# Nanobody recognition of a MarR family regulator

The target was a DNA-binding transcriptional regulator of the MarR family from Thermoclostridium caenicola.

Target sequence: MVGSALALISAIRDRANRFLEEQMARHGLHGLVTSHGNILYNLFIHKEMSMKELSRVTGKDKSTITALVNKLLDLGYVTRKRDPEDQRSYCVSLTPKGAAMEKAFFQISEELMTTLYRGISEEEQQQLVALLKRIKDNF

Starting nanobody binder, numbered sequentially along the chain: QVQLQESGGGLVQAGGSLRLSCAVSGITVSKAFMYWYRQAPGKQRELVAIILISGSTEYADSAKGRFTISRDNTKNTVYLQMDNLKPEDTAVYYCNALQWPSSYWGQGTQVTVSS

All structures and binding changes described here were computed, not measured.

## L52->N

Binder residue L52, in CDR2, only grazed the target's E102. The predicted effect of L52->N on binding was negative, and the starting design was kept. The variant could not be placed on the target with confidence, so contacts offered no explanation.

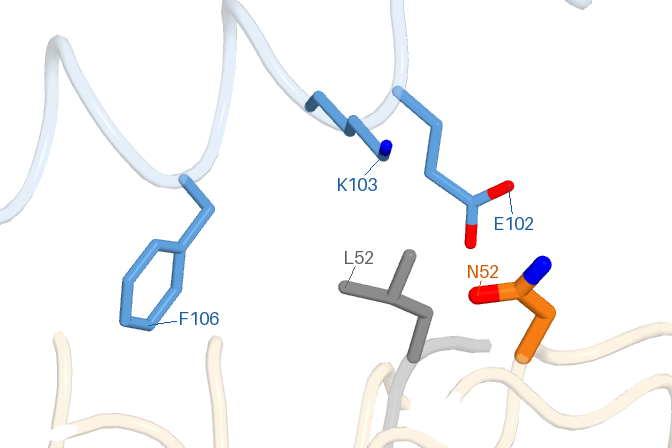
L52->N near target E102, K103 and F106, with the old side chain gray, the new one orange and target residues blue. Only one of the repeated predictions is pictured each time, with dashes for its possible hydrogen bonds; the discussion ignores those that don't recur across predictions.

## L98->Y

In CDR3, the binder's L98 lay against target S109. Bearing the L98->Y substitution, the binder was predicted to bind less strongly, and leucine stayed. No reliable binding geometry emerged. The longer, rigid tyrosine may have been difficult to accommodate, although no contacts were available to confirm this.

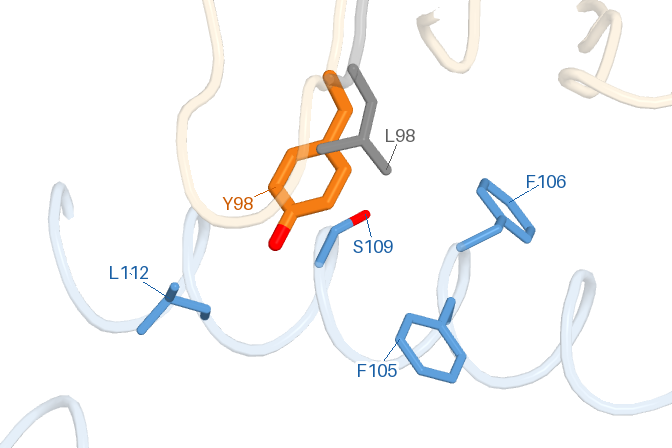
L98->Y with target F105, F106, S109 and L112.

## S102->G

The binder's S102, also in CDR3, made no lasting contact with the target. The binding outlook for S102->G was strongly positive in the prediction, and this variant became the best design so far.

Glycine made no lasting contact either, so the gain had no direct explanation at the interface. Lacking a side chain, glycine can adopt backbone angles that are costly for other residues, and it may have helped the loop present its neighbors to the target.

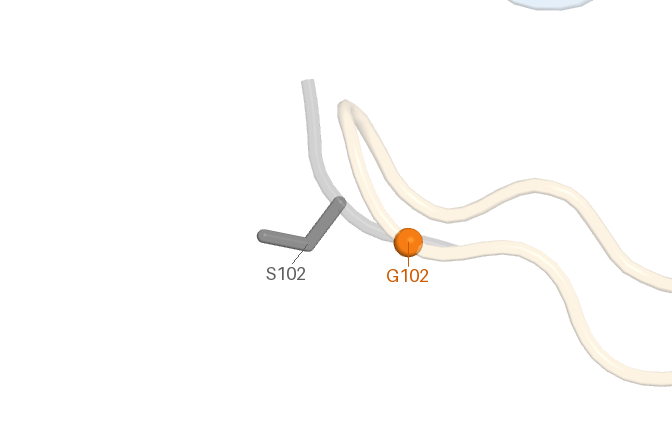
S102->G, with no target residue close enough to be drawn.

## I50->R + I53->T

In the binder's CDR2, I50 rested on target F106, while I53 packed against target Y41, F44 and I45 and formed a backbone hydrogen bond to E102. With I50->R + I53->T, engagement with the target was expected to be severely impaired, and the pair was discarded.

R50 only brushed target E102, and T53 retained just I45. The binder shifted: its F33 exchanged target F105 and F106 for F44, and its Y37 took up a contact with F106 while L47 lost one. Putting charged and polar groups against a largely hydrophobic surface probably disrupted the fit, but the two substitutions could not be judged separately.

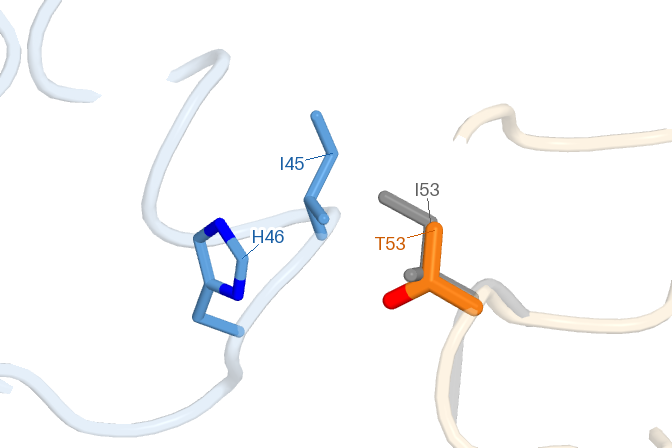
I53->T with target I45 and H46, the old binder laid onto the new pose.

## K31->D

The binder's K31, in CDR1, lay against target I45 and hydrogen-bonded to Y41 through its backbone. The K31->D variant probably bound less strongly, according to the prediction, and lysine was retained.

Aspartate preserved both interactions, and binder P101 gained a contact with target L20, so the contacts did not explain the decline. Possibly a short, charged side chain suited I45 less well than lysine's long hydrocarbon stem.

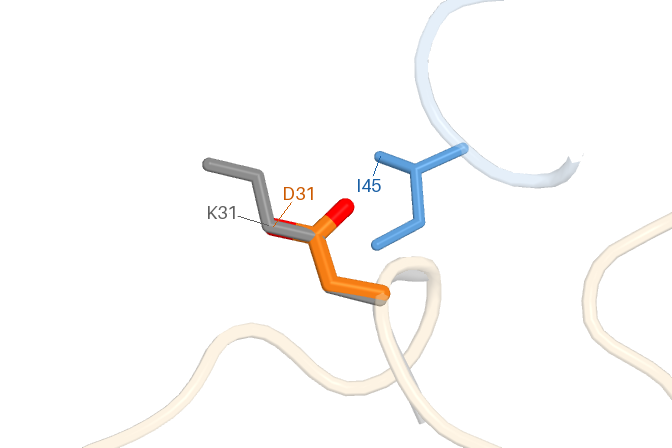
K31->D beside target I45.

## S103->R

The binder's S103, in CDR3, touched target M113. The computed effect of S103->R on binding was negative, and serine remained in the best design so far.

Arginine kept M113 and added a salt bridge to target E110. Elsewhere, binder L47 and L98 lost target F106 and binder W100 lost Y41, while L52 reached F106 and L98 reached M113. In this sequence, the salt bridge apparently did not repay the rearranged packing.

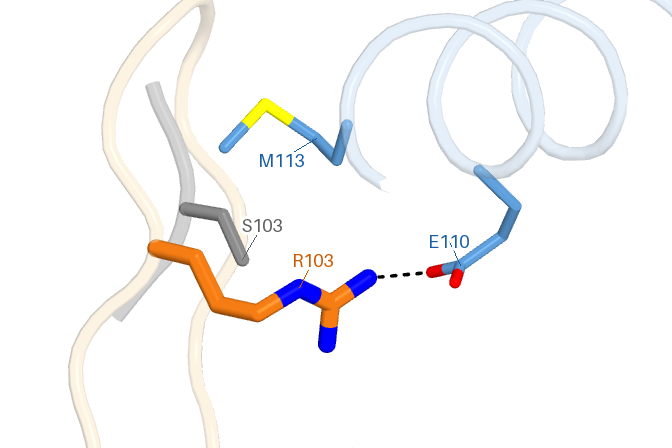
S103->R with target E110 and M113.

## F33->L

The ring of binder F33, in CDR1, sat among target Y41, E102, F105 and F106. Bearing F33->L, the binder was modelled as binding less strongly, and the substitution was dropped.

Leucine reached only E102. Binder L98 and W100 found new contacts, with target Y41 and N38 respectively, but binder K31 lost I45, I53 lost Y41, and S54 lost its backbone hydrogen bond to E102. Hydrophobicity alone seemed insufficient here, probably because a broad ring was needed to span the target's aromatic residues.

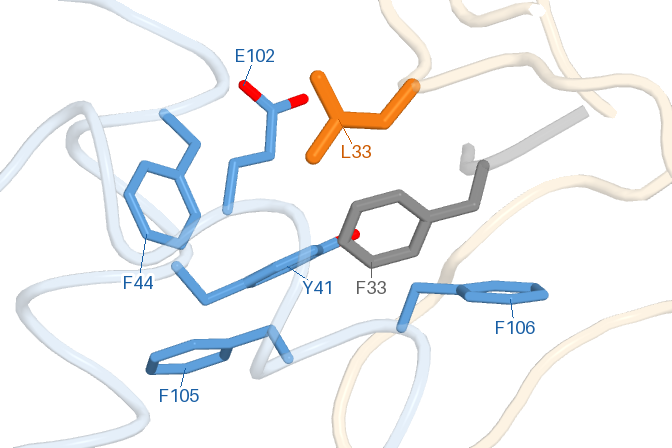
F33->L among target Y41, F44, E102, F105 and F106.

## L98->I

In the best design so far, binder L98 contacted target F106, S109 and E110. The predicted binding outlook for L98->I was positive, and isoleucine was carried forward alongside G102.

I98 held F106 and S109 but not E110. Nearby, binder W100 left target L20, reached G37 and donated a hydrogen bond to the backbone of F105, while binder P101 took over L20. Isoleucine matches leucine in size but branches closer to the backbone, which may have seated the loop better without adding the bulk of tyrosine.

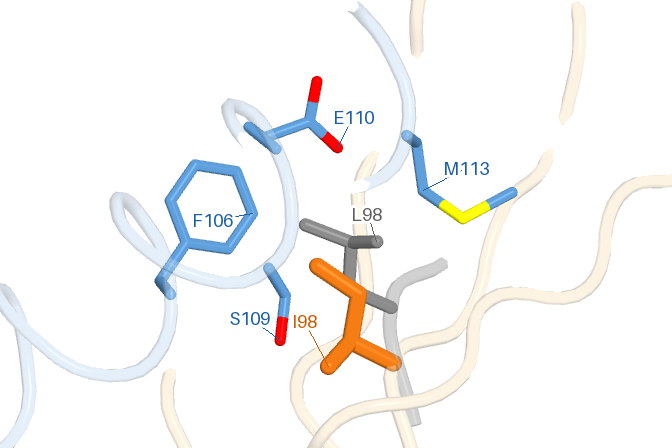
L98->I with target F106, S109, E110 and M113.

## I50->L + L52->F

Binder I50 lay against target F106, and binder L52 against E102. With I50->L + L52->F, engagement was expected to be roughly preserved, so the best design so far was unchanged.

L50 kept F106, and F52 extended from E102 to target K103. In CDR3, however, W100 lost its hydrogen bond to the backbone of target F105, and P101 lost its backbone bond to target S109. The hydrophobic pair seemed tolerated, with gains and losses perhaps cancelling.

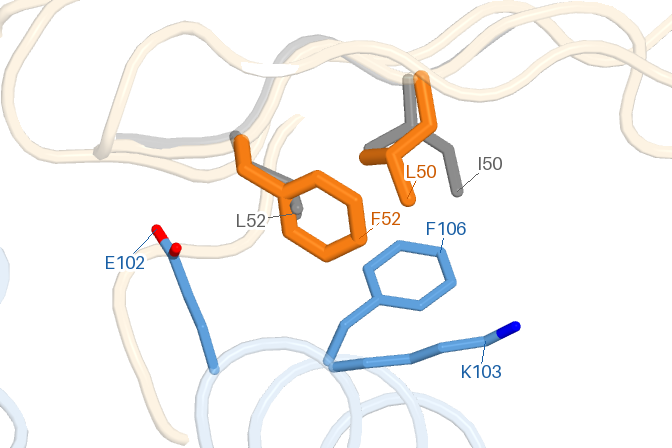
I50->L + L52->F with target E102, K103 and F106.

## L52->N with I98 and G102

Binder L52, now packed against target E102, was again replaced by asparagine. This L52->N variant was predicted to bind far less strongly and was set aside.

Once more, no dependable pose was found. Since phenylalanine had been tolerated as part of a pair, the position probably favored a hydrophobic side chain, whether to meet the target or to support CDR2.

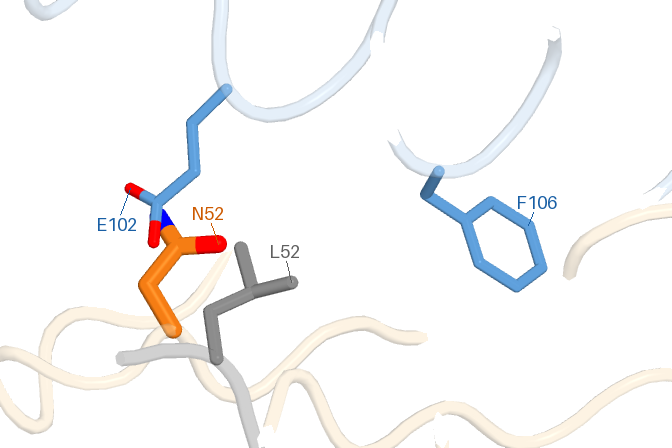
L52->N near target E102 and F106.

## W100->V

The binder's W100, in CDR3, contacted target M24, G37, N38, Y41 and F105. Its backbone hydrogen-bonded to Y41, and its side chain to the backbone of F105. The predicted effect of W100->V on binding was strongly negative, and tryptophan was kept.

The binder moved, leaving valine against target S109, L112 and M113. Despite some new contacts elsewhere, binder F33 lost target Y41 and E102, and binder Y37 lost its hydrogen bond to E110. Valine was presumably too small to anchor the loop in tryptophan's site.

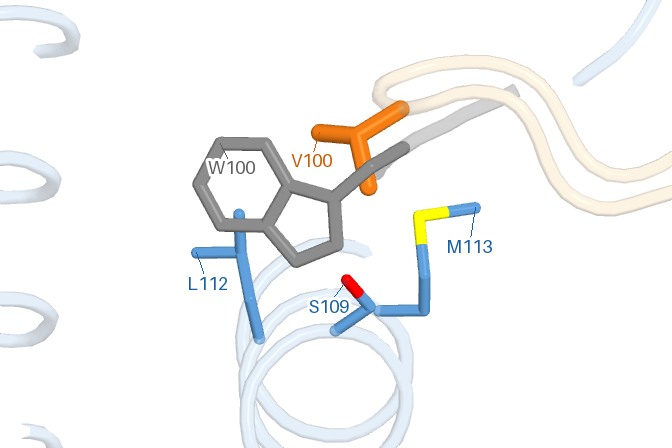
W100->V with target S109, L112 and M113, the old binder laid onto the new pose.

## W100->Y

Tyrosine was next placed at binder position 100, where tryptophan spanned target M24, G37, N38, Y41 and F105. Bearing W100->Y, the binder was computed to bind much less strongly, and the variant was not adopted.

Y100 touched target L20 and L112 instead and reproduced neither hydrogen bond. Binder F33 lost target Y41, and binder L47 and I98 lost F106. A single aromatic ring apparently could not stand in for the indole's shape and hydrogen-bond donor.

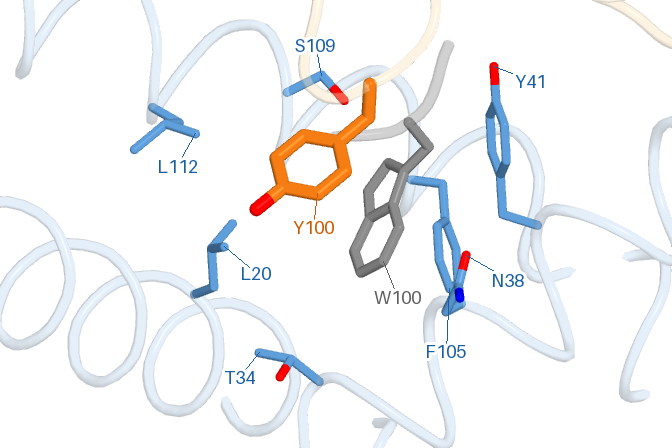
W100->Y with target L20, T34, N38, Y41, F105, S109 and L112.

## W100->H

Histidine, like binder W100, has a ring NH that could in principle bond to the backbone of target F105. The modelled binding outlook for W100->H was strongly negative, and tryptophan again stayed.

The resulting complex was too uncertain to interpret. Taken with valine and tyrosine, this suggested that the site required the large, fused ring system of tryptophan.

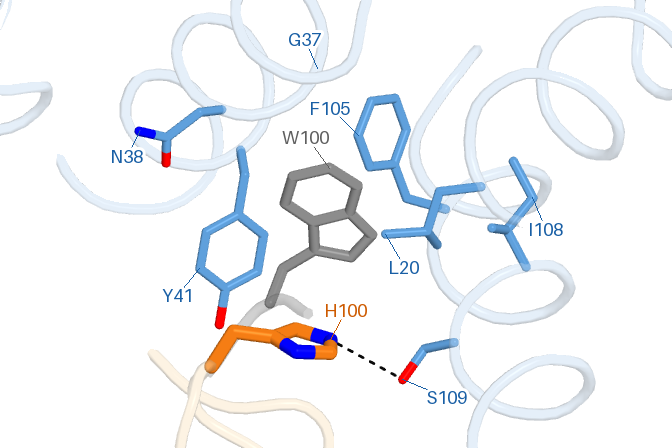
W100->H with target L20, G37, N38, Y41, F105, I108 and S109.

## F33->G

Binder F33 still bridged target Y41, E102, F105 and F106. With F33->G, engagement was predicted to be greatly impaired, and phenylalanine was retained.

Glycine made only glancing contact with F106. Binder L52 and I53 reached that target ring while L47 and I50 lost it, and W100 traded target G37 for L20. Removing the side chain probably left a gap that its neighbors could not fill, consistent with the milder decline for leucine.

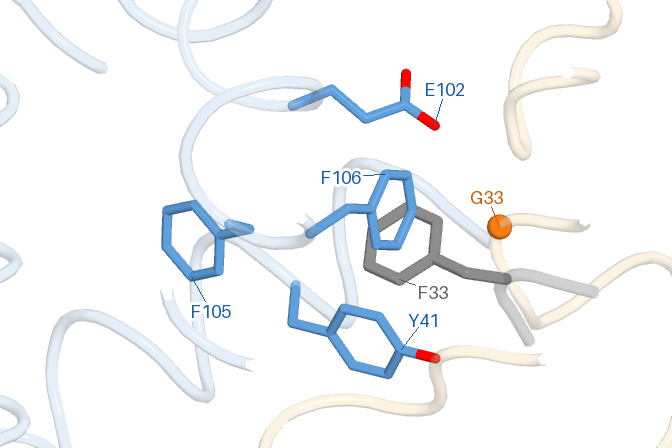
F33->G with target Y41, E102, F105 and F106.

## P101->L + S103->R

In CDR3, binder P101 lay against target L20 and formed a backbone hydrogen bond to S109, while binder S103 touched target M113. The P101->L + S103->R variant probably bound more strongly, by the prediction, and became the best design so far.

L101 kept L20 but not the hydrogen bond, and R103 kept M113 while forming a salt bridge with E110. Binder W100 gave up its bond to target F105, gaining I108 and a backbone bond to S109, and binder L52 reached target K103.

S103->R alone had been unfavorable before I98 was introduced. Replacing the rigid proline may have let the loop accommodate arginine, but I98 could also have mattered, and neither new substitution could be credited individually.

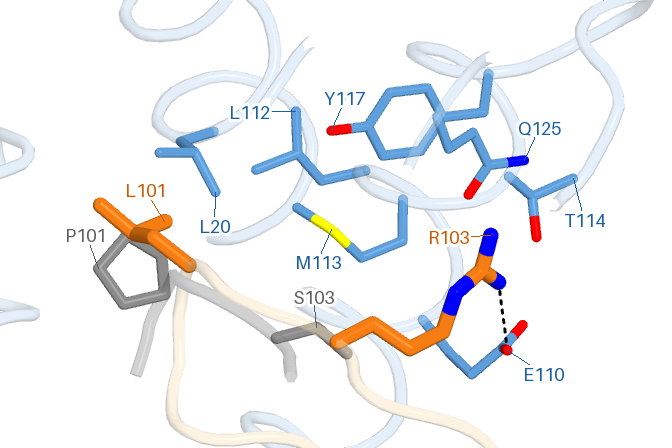
P101->L + S103->R with target L20, E110, L112, M113, T114, Y117 and Q125.

## Q99->D

The binder's Q99, in CDR3, made marginal contact with target Y41. The predicted effect of Q99->D on binding was neutral, and glutamine was kept. Aspartate likewise only skimmed Y41, and binder L47 lost target F106. The side chain at position 99 probably contributed little.

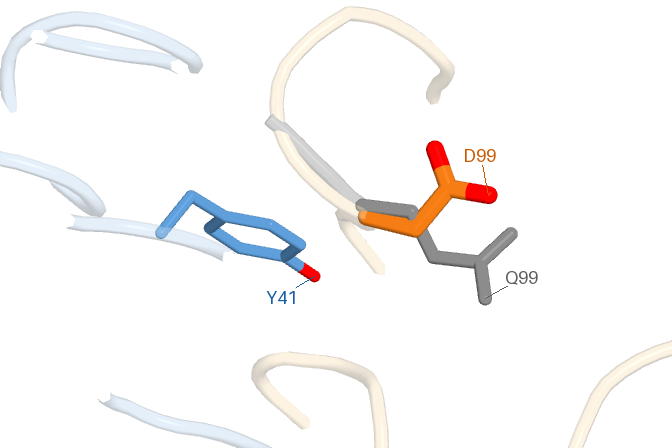
Q99->D beside target Y41.

## The resulting design

The best design overall carried L98->I + P101->L + S102->G + S103->R, all in CDR3. It was predicted to bind far more strongly than the starting design, with a confidently modelled interface.

Final sequence: QVQLQESGGGLVQAGGSLRLSCAVSGITVSKAFMYWYRQAPGKQRELVAIILISGSTEYADSAKGRFTISRDNTKNTVYLQMDNLKPEDTAVYYCNAIQWLGRYWGQGTQVTVSS

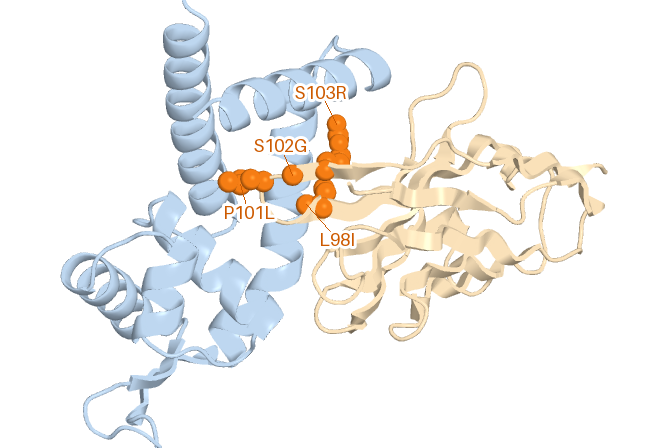
The final complex, with the target pale blue, the binder pale orange and side chains that differ from the start as orange spheres.

## What the target wanted from a binder

The predictions favored two aromatic anchors on the binder: phenylalanine at 33, among target Y41, F105 and F106, and tryptophan at 100, finally against target L20, G37, Y41, F105 and I108. Around them, they favored hydrophobic residues at binder positions 50, 52 and 53, isoleucine at 98 against target F106 and S109, and glycine at 102.

Polar contacts completed the modelled interface. Binder R103, favorable in the company of I98 and L101, paired with target E110, as did framework R45. Binder S54 bonded to target E102, E58 to K103 and W105 to E122, although positions 45, 54, 58 and 105 were never varied.

The predictions argued against shrinking either anchor, and against tyrosine at 98, aspartate at 31, asparagine at 52, or arginine at 50 combined with threonine at 53. They favored an added salt bridge only where the aromatic packing was maintained.